An alanine in a loop of the target, ketosteroid isomerase, stood out at the binding site, offering a binder both a small nonpolar surface and a backbone open to hydrogen bonding. Beside this loop lay a helical surface on which nonpolar and charged side chains mingled.

Target sequence: MTNLPIPDADAATKAEIIDWLERFFACVREVDFKSAYPFWHDDIVIFGTFQELVRSRQAWTDTQWSNVWPRTKDFTLDAANTEVLASGDGSMAVAILPWTSTGFHPDGSEFPRPGRATIVLQKQPDGRWLGVHSHMSLGRGVPQDSHGNRPIKAR

Starting design, a minibinder of 81 residues: NKEGERIIKEIEKLLKKLYKILGSGDKSSKAFKESKKIIDKLQKLLKQAEKVLGKKDKDVKNNAVLIAAITARYEKEKAES

Predicted starting complex, target first:
Amino acid sequence: MTNLPIPDADAATKAEIIDWLERFFACVREVDFKSAYPFWHDDIVIFGTFQELVRSRQAWTDTQWSNVWPRTKDFTLDAANTEVLASGDGSMAVAILPWTSTGFHPDGSEFPRPGRATIVLQKQPDGRWLGVHSHMSLGRGVPQDSHGNRPIKAR
Amino acid sequence: NKEGERIIKEIEKLLKKLYKILGSGDKSSKAFKESKKIIDKLQKLLKQAEKVLGKKDKDVKNNAVLIAAITARYEKEKAES
Repeated sequence: MTNLPIPDADAATKAEIIDWLERFFACVREVDFKSAYPFWHDDIVIFGTFQELVRSRQAWTDTQWSNVWPRTKDFTLDAANTEVLASGDGSMAVAILPWTSTGFHPDGSEFPRPGRATIVLQKQPDGRWLGVHSHMSLGRGVPQDSHGNRPIKAR
Repeated sequence: NKEGERIIKEIEKLLKKLYKILGSGDKSSKAFKESKKIIDKLQKLLKQAEKVLGKKDKDVKNNAVLIAAITARYEKEKAES
């Protein structure tokens, strides 16, 4: 018996997930928590920066978004190198993608801050995709801390 | 390549505008006509970028995928209106 093929998403699903990713990345670039919040399930399961496992969208925003989005800039999806897998019934998708961003040293000088992500999404009954898991890591040798101070978008 | 950079910057500007229109929830005929005009211009700019920078250029490939994705969103929303 040979292995089943990798369950790559069909073109329509991949397009939906790429659109979802770009819309979320735009919120990150704008430090727009309010607009980003409904992209994610309230009971998400995620690796956080202060705990091994985070089980709350609110806790994730309080720890990760607050400490990263304002301190970096230009969070950019590498859409051409994005892979999307999907379950047979199309109800779940996994996005596997590189991204780039810009970090800041304490003196204000910039450095490249590339990374990668695995994002798991669940299709809701109304057809929306919600993120249910995110795991992001920085590229090799990228400094963990970034010292930007961009304002969080009001309302 | 300054000409290629200019074209990519314009693509990025138009994509941002298109995301704003589609994200607004405005389902009017006027909004869809404006979105279509932007999509047509994006396709023309993408072809120009391909000529100047090549189809294998990182920015060309990335924007081609993004343009295709938001075009699919536009078609789906128009069909549902």

All structures and outcomes here were computed by a predictive model rather than measured, and real binding may differ.

That alanine, Ala79, faced the binder's third helix. Binder Asn62 hydrogen-bonded to the target loop, while binder Val65, Leu66 and Ala69 covered a largely nonpolar patch that included target Ala15, Ile18 and Ala79. Further along, binder Arg73 and Lys76 formed salt bridges with target Asp19 and Glu16, respectively. From the binder's first helix, Tyr19 rested against target Glu22 and Arg23, and Lys16 paired with target Glu30. Each mutant of the binder was compared with the baseline, the best design up to that point.

The first mutant changed asparagine 62 to lysine. The asparagine had hydrogen-bonded to the backbone of target Leu77, Ala79 and Ala80 and lain against Asp78. Computed binding went down, and the model could not place the binder reliably. An amide can both donate and accept hydrogen bonds, a pattern that the longer lysine, only a donor, probably could not reproduce.

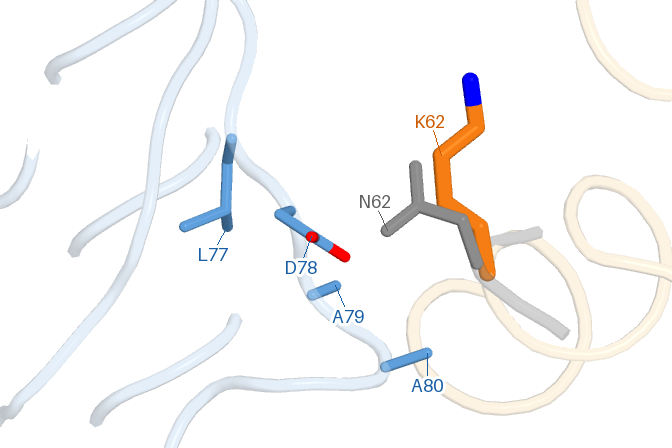
Asparagine 62 to lysine beside target Leu77 through Ala80, with the old side chain gray, the new one orange and target residues blue. The close-ups each come from a single predicted structure, whose polar contacts are dashed; some don't hold up in repeat predictions, and the text doesn't count them.

Glutamate 12 to lysine, in the first helix, was combined with lysine 56 to asparagine and aspartate 57 to asparagine, in a loop. None of the original residues had touched the target consistently. The mutant scored far below the baseline and had no dependable pose, a loss the contacts did not explain.

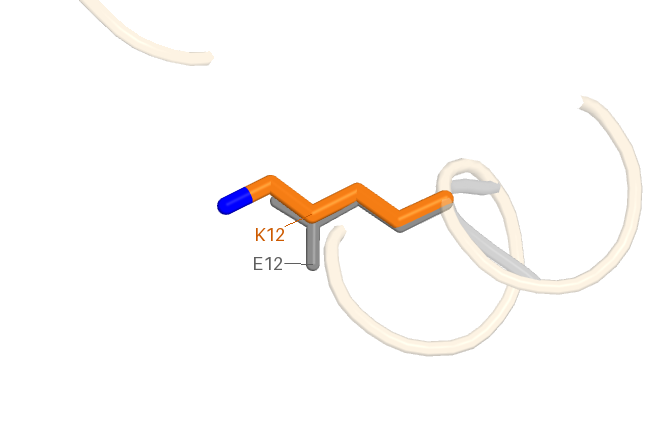
Glutamate 12 to lysine, overlaid on the baseline pose, with no target residue near enough to draw.

Leucine 66 to phenylalanine replaced a side chain nestled against target Glu22 and Ala79. The predicted effect was strongly negative, and the binder's placement became uncertain. A broad, rigid ring may not have fitted the space that leucine filled.

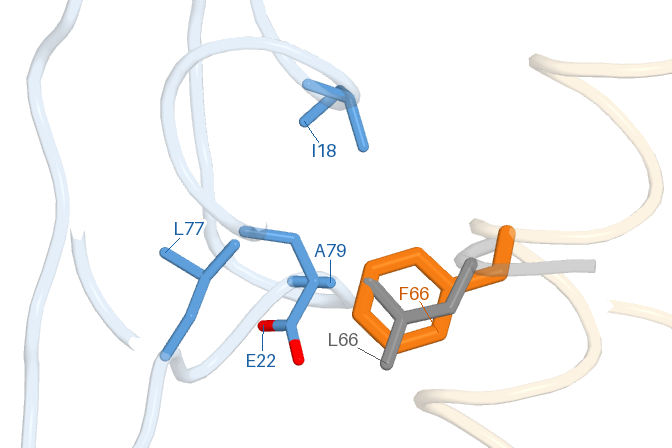
Leucine 66 to phenylalanine among target Ile18, Glu22, Leu77 and Ala79.

Glycine 23 to aspartate added a side chain at a first-helix position that had made no lasting target contact. This mutant was predicted to bind more tightly and became the baseline. The aspartate grazed target Arg23, and binder Tyr19 gained a hydrogen bond to target Asp19. Attraction between the new carboxylate and the arginine was a plausible cause.

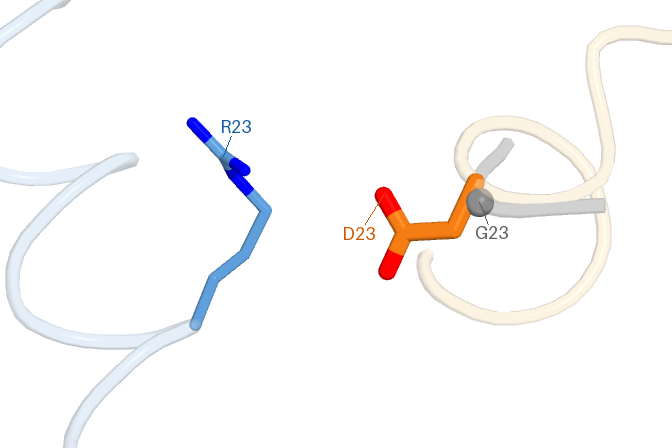
Glycine 23 to aspartate near target Arg23.

Lysine 56 to asparagine was then tried alone, at a loop position without steady target contact. Computed binding was essentially unchanged, and the substitution was not kept. The asparagine did not engage the target either, so the earlier triple mutant's loss probably arose from its other substitutions or from the combination.

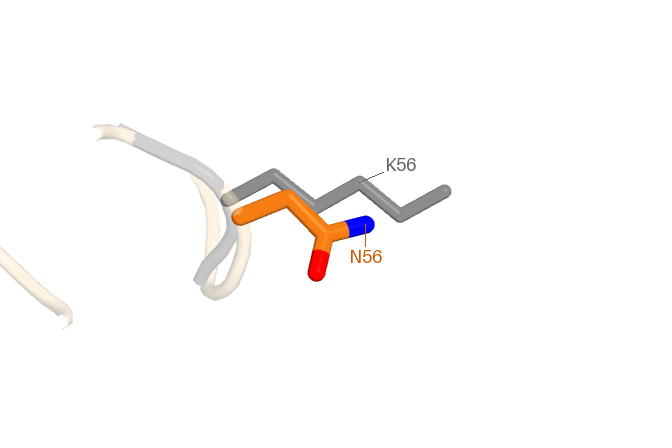
Lysine 56 to asparagine, with no target residue close enough to show.

Another mutant joined aspartate 23 to glutamate, alanine 69 to lysine and alanine 72 to valine. Binder Ala69 had sat against target Ala15 and Ile18, while Asp23 and Ala72 had only brushed target Arg23 and Ala15, respectively. It scored far below the baseline, with no reliable pose. A long, charged lysine on the nonpolar patch was a likely culprit, although its effect was not isolated.

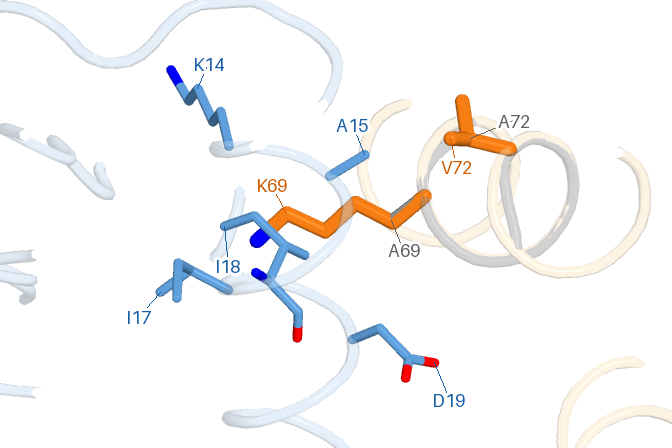
Alanine 69 to lysine and alanine 72 to valine, overlaid on the baseline pose near target Ala15, Ile18 and Asp19.

Tyrosine 19 to glutamate exchanged a residue that had hydrogen-bonded to target Asp19 and leaned on Glu22 and Arg23. Predicted binding weakened. The glutamate touched only target Arg23, and presumably covered less surface than the ring while bringing negative charge near the target's acidic side chains.

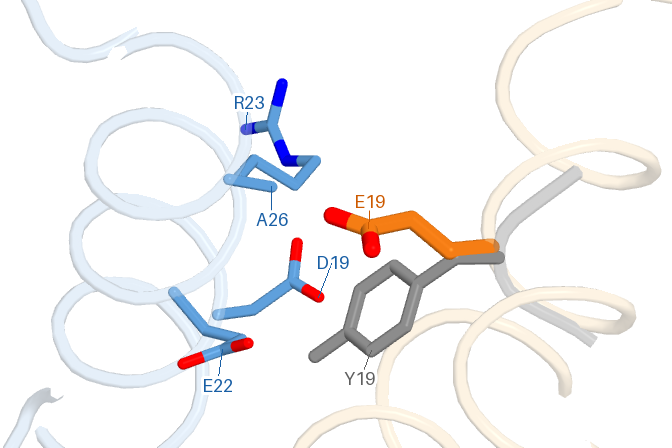
Tyrosine 19 to glutamate with target Asp19, Glu22, Arg23 and Ala26.

Valine 65 to glycine altered a position in contact with target Ile18, Ala79 and Ala80. Computed binding fell sharply, and no trustworthy arrangement of the complex emerged. Glycine probably left the nonpolar patch uncovered and may also have loosened the binder's helix.

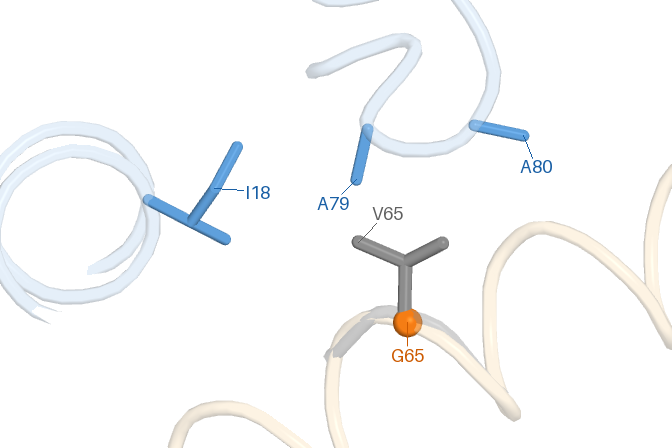
Valine 65 to glycine, overlaid on the baseline pose beside target Ile18, Ala79 and Ala80.

Lysine 27 to arginine in a loop, lysine 33 to serine in the second helix and glutamate 77 to leucine in the third came together. None of these binder positions had been in steady contact with the target. The predicted effect was positive, and all three substitutions entered the baseline. The new residues also stayed clear of the interface, and binder Tyr19 lost its hydrogen bond to target Asp19. The contacts thus gave no reason for the gain, and no single substitution could be credited.

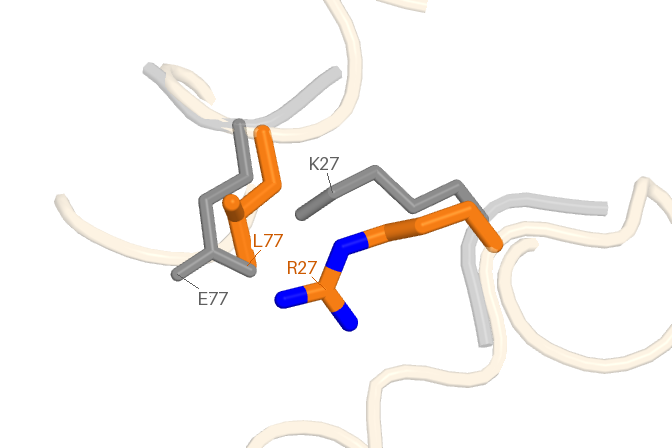
Lysine 27 to arginine and glutamate 77 to leucine, with no target residue near enough to draw.

Asparagine 62 to threonine revisited the residue bonded to the backbone of the target loop. The mutant scored below the baseline. Threonine only skimmed target Leu77 through Ala80, without the hydrogen bonds, suggesting that a polar group also needed the amide's reach and geometry.

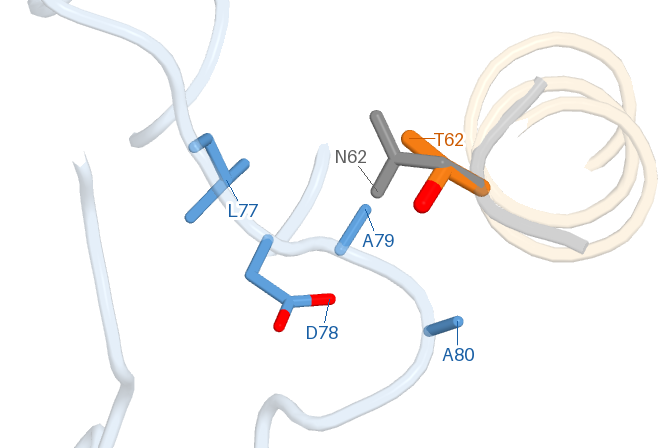
Asparagine 62 to threonine beside target Leu77, Asp78, Ala79 and Ala80.

The next mutant carried asparagine 62 to methionine, alanine 69 to methionine and arginine 73 to lysine. The asparagine had held the target loop, the alanine had met target Ala15, Ile18 and Asp19, and the arginine had paired with that same aspartate. Binding was predicted to be much weaker, and the pose was unresolved. Lost hydrogen bonds, crowding at position 69 and an altered salt bridge could each have contributed.

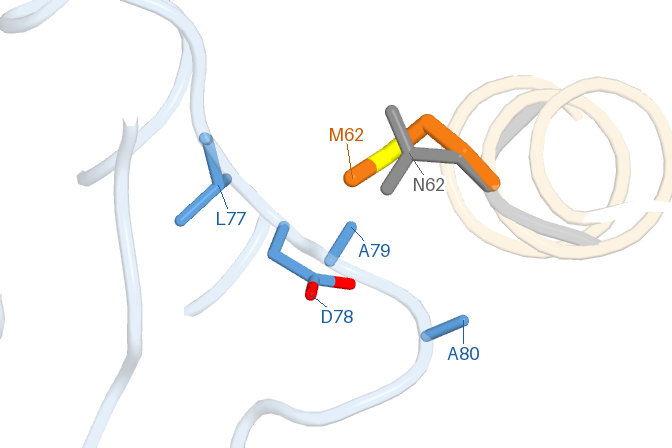
Asparagine 62 to methionine, overlaid on the baseline pose at target Leu77 through Ala80.

Alanine 72 to leucine enlarged a third-helix residue that had just reached target Ala15. Computed binding went down, even though the leucine settled against target Ala12 and Ala15. The added contact did not account for the decline.

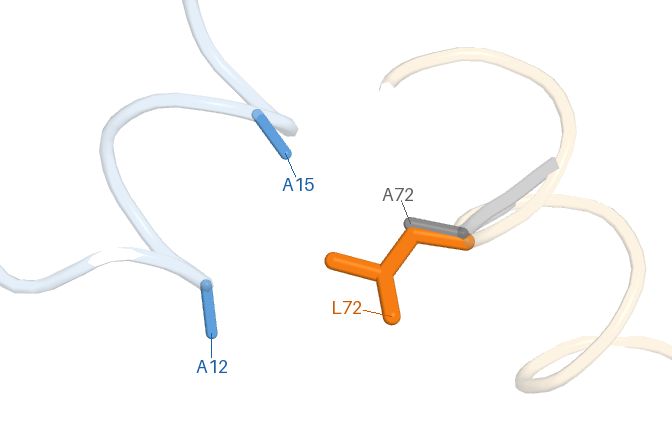
Alanine 72 to leucine with target Ala12 and Ala15.

Aspartate 23 to tryptophan replaced the carboxylate in light contact with target Arg23. The predicted effect was large and negative, and the model found no convincing placement. Loss of charge attraction, perhaps compounded by the ring's bulk, was a reasonable explanation.

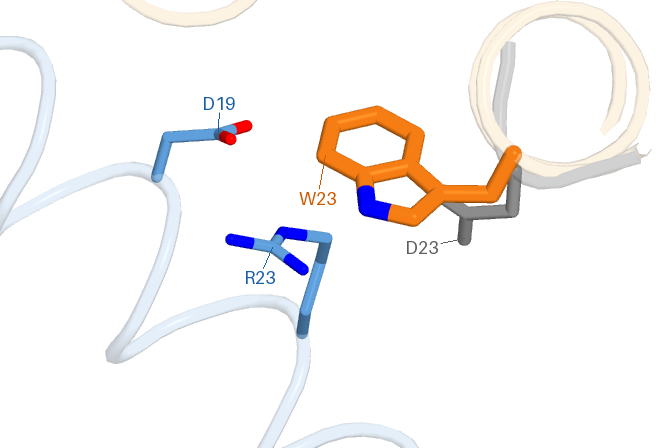
Aspartate 23 to tryptophan, overlaid on the baseline pose near target Asp19 and Arg23.

Aspartate 23 to phenylalanine was accompanied by lysine 61 to arginine and arginine 73 to glutamine. The aspartate and lysine had grazed target Arg23 and Ala80, respectively, while binder Arg73 had formed a salt bridge with target Asp19, close to the like-charged Arg23. The mutant scored far below the baseline and lacked a dependable pose. Removing complementary charges at positions 23 and 73 may have mattered, but the effects could not be separated.

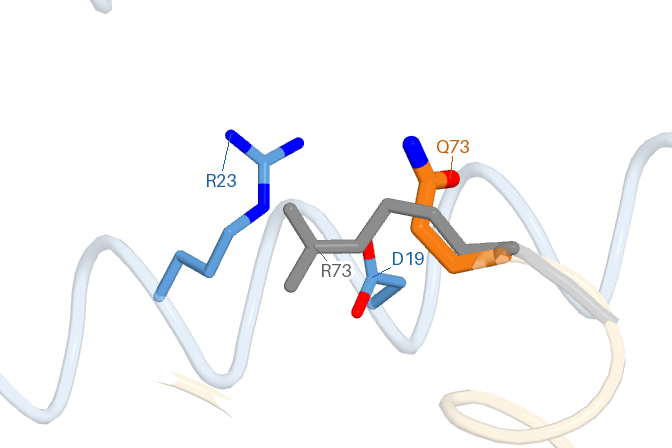
Arginine 73 to glutamine, overlaid on the baseline pose beside target Asp19 and Arg23.

Tyrosine 19 to tryptophan, lysine 61 to tryptophan and valine 65 to isoleucine followed as a group. The tyrosine had lain against target Glu22 and Arg23, the lysine had brushed Ala80, and the valine had covered Ile18, Ala79 and Ala80. Computed binding dropped steeply, leaving the binder's position uncertain. Every replacement was larger, so crowding was possible, though it could not be traced to one position.

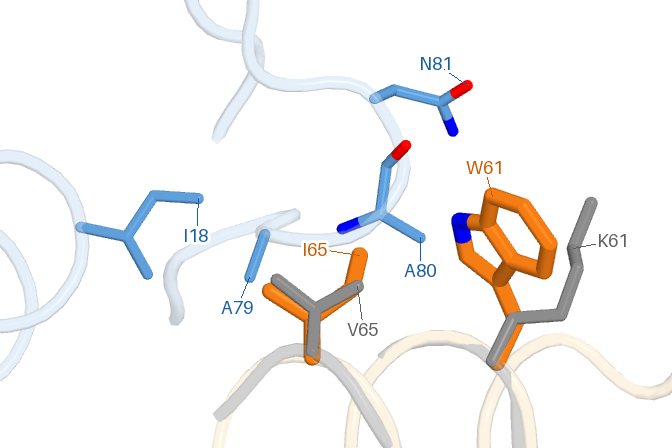
Valine 65 to isoleucine and lysine 61 to tryptophan, overlaid on the baseline pose near target Ile18, Ala79, Ala80 and Asn81.

Aspartate 23 to glutamine put a neutral amide in place of the acid that bordered target Arg23. The mutant was predicted to bind far more weakly. Glutamine kept a glancing contact with the arginine, which suggested that aspartate's charge, and perhaps its shorter length, mattered more than the touch itself.

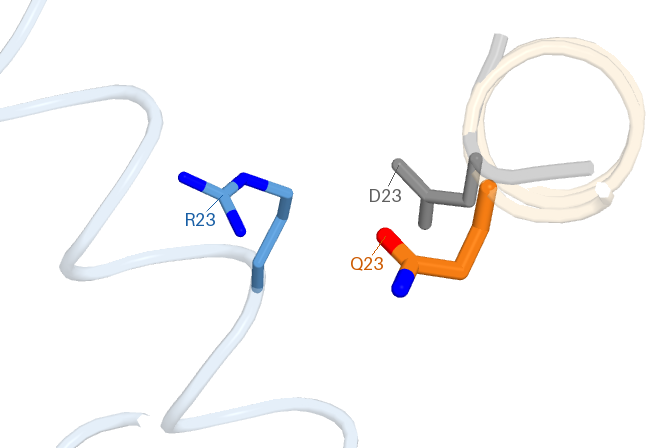
Aspartate 23 to glutamine near target Arg23.

Lysine 61 to methionine changed a third-helix residue that had scarcely reached target Ala80. The predicted effect was negative. Methionine lay more fully against that alanine, so the contacts offered no explanation, although lysine's charge may have suited this rather acidic site.

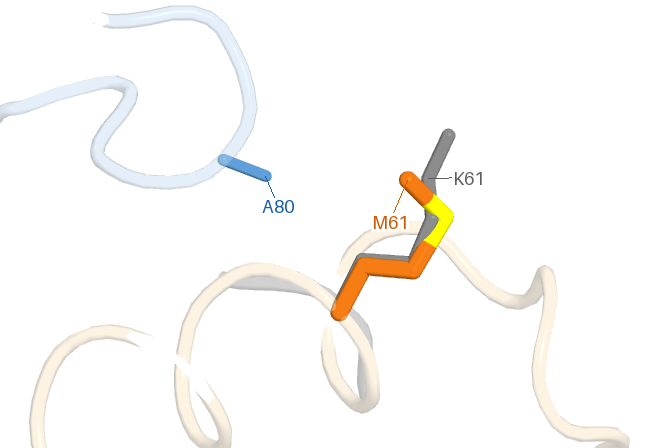
Lysine 61 to methionine beside target Ala80.

Isoleucine 70 to aspartate, also in the third helix, replaced a side chain in faint contact with target Asp19. The mutant scored far below the baseline, and its pose could not be assigned with confidence. The new carboxylate may have repelled that aspartate, or the loss of isoleucine may have disturbed the binder's own packing.

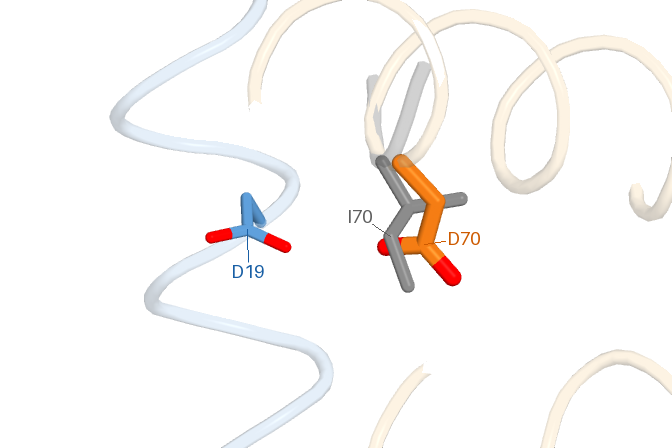
Isoleucine 70 to aspartate, overlaid on the baseline pose near target Asp19.

The best design overall carried glycine 23 to aspartate, lysine 27 to arginine, lysine 33 to serine and glutamate 77 to leucine. It scored far above the starting design, and its interface was predicted with confidence.

Final sequence: NKEGERIIKEIEKLLKKLYKILDSGDRSSKAFSESKKIIDKLQKLLKQAEKVLGKKDKDVKNNAVLIAAITARYEKLKAES

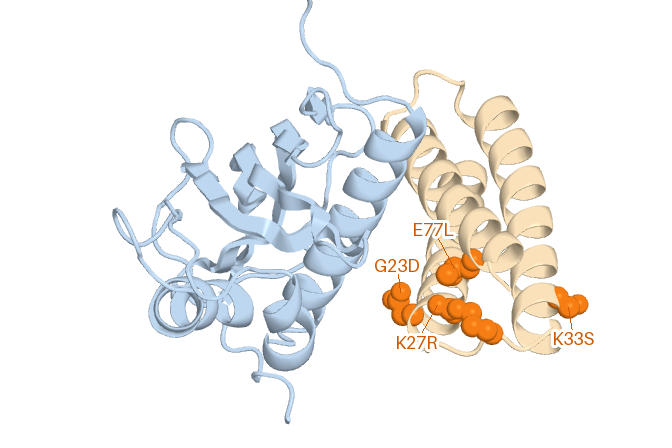
The final complex, with the target pale blue, the binder pale orange and the side chains that differ from the start as orange spheres.

The predictions favored a binder whose third helix carried most of the interface: an asparagine at 62 to hydrogen-bond with the target loop's backbone, then a valine at 65, a leucine at 66 and a small alanine at 69 to fit the patch around target Ile18 and Ala79. Around this center, they favored tyrosine at 19 against target Glu22 and Arg23, and aspartate at 23 near that arginine. Positive side chains at binder 73 and 76 complemented target Asp19 and Glu16, although neither was tested alone. The predictions disfavored replacing the amide at 62, glycine at 65, phenylalanine at 66, neutral or bulky replacements for the aspartate at 23, and acids at 19 or 70. Extra nonpolar contact from binder positions 61 and 72 also lowered computed binding, so close fit and well-placed charge appeared to count for more than added surface.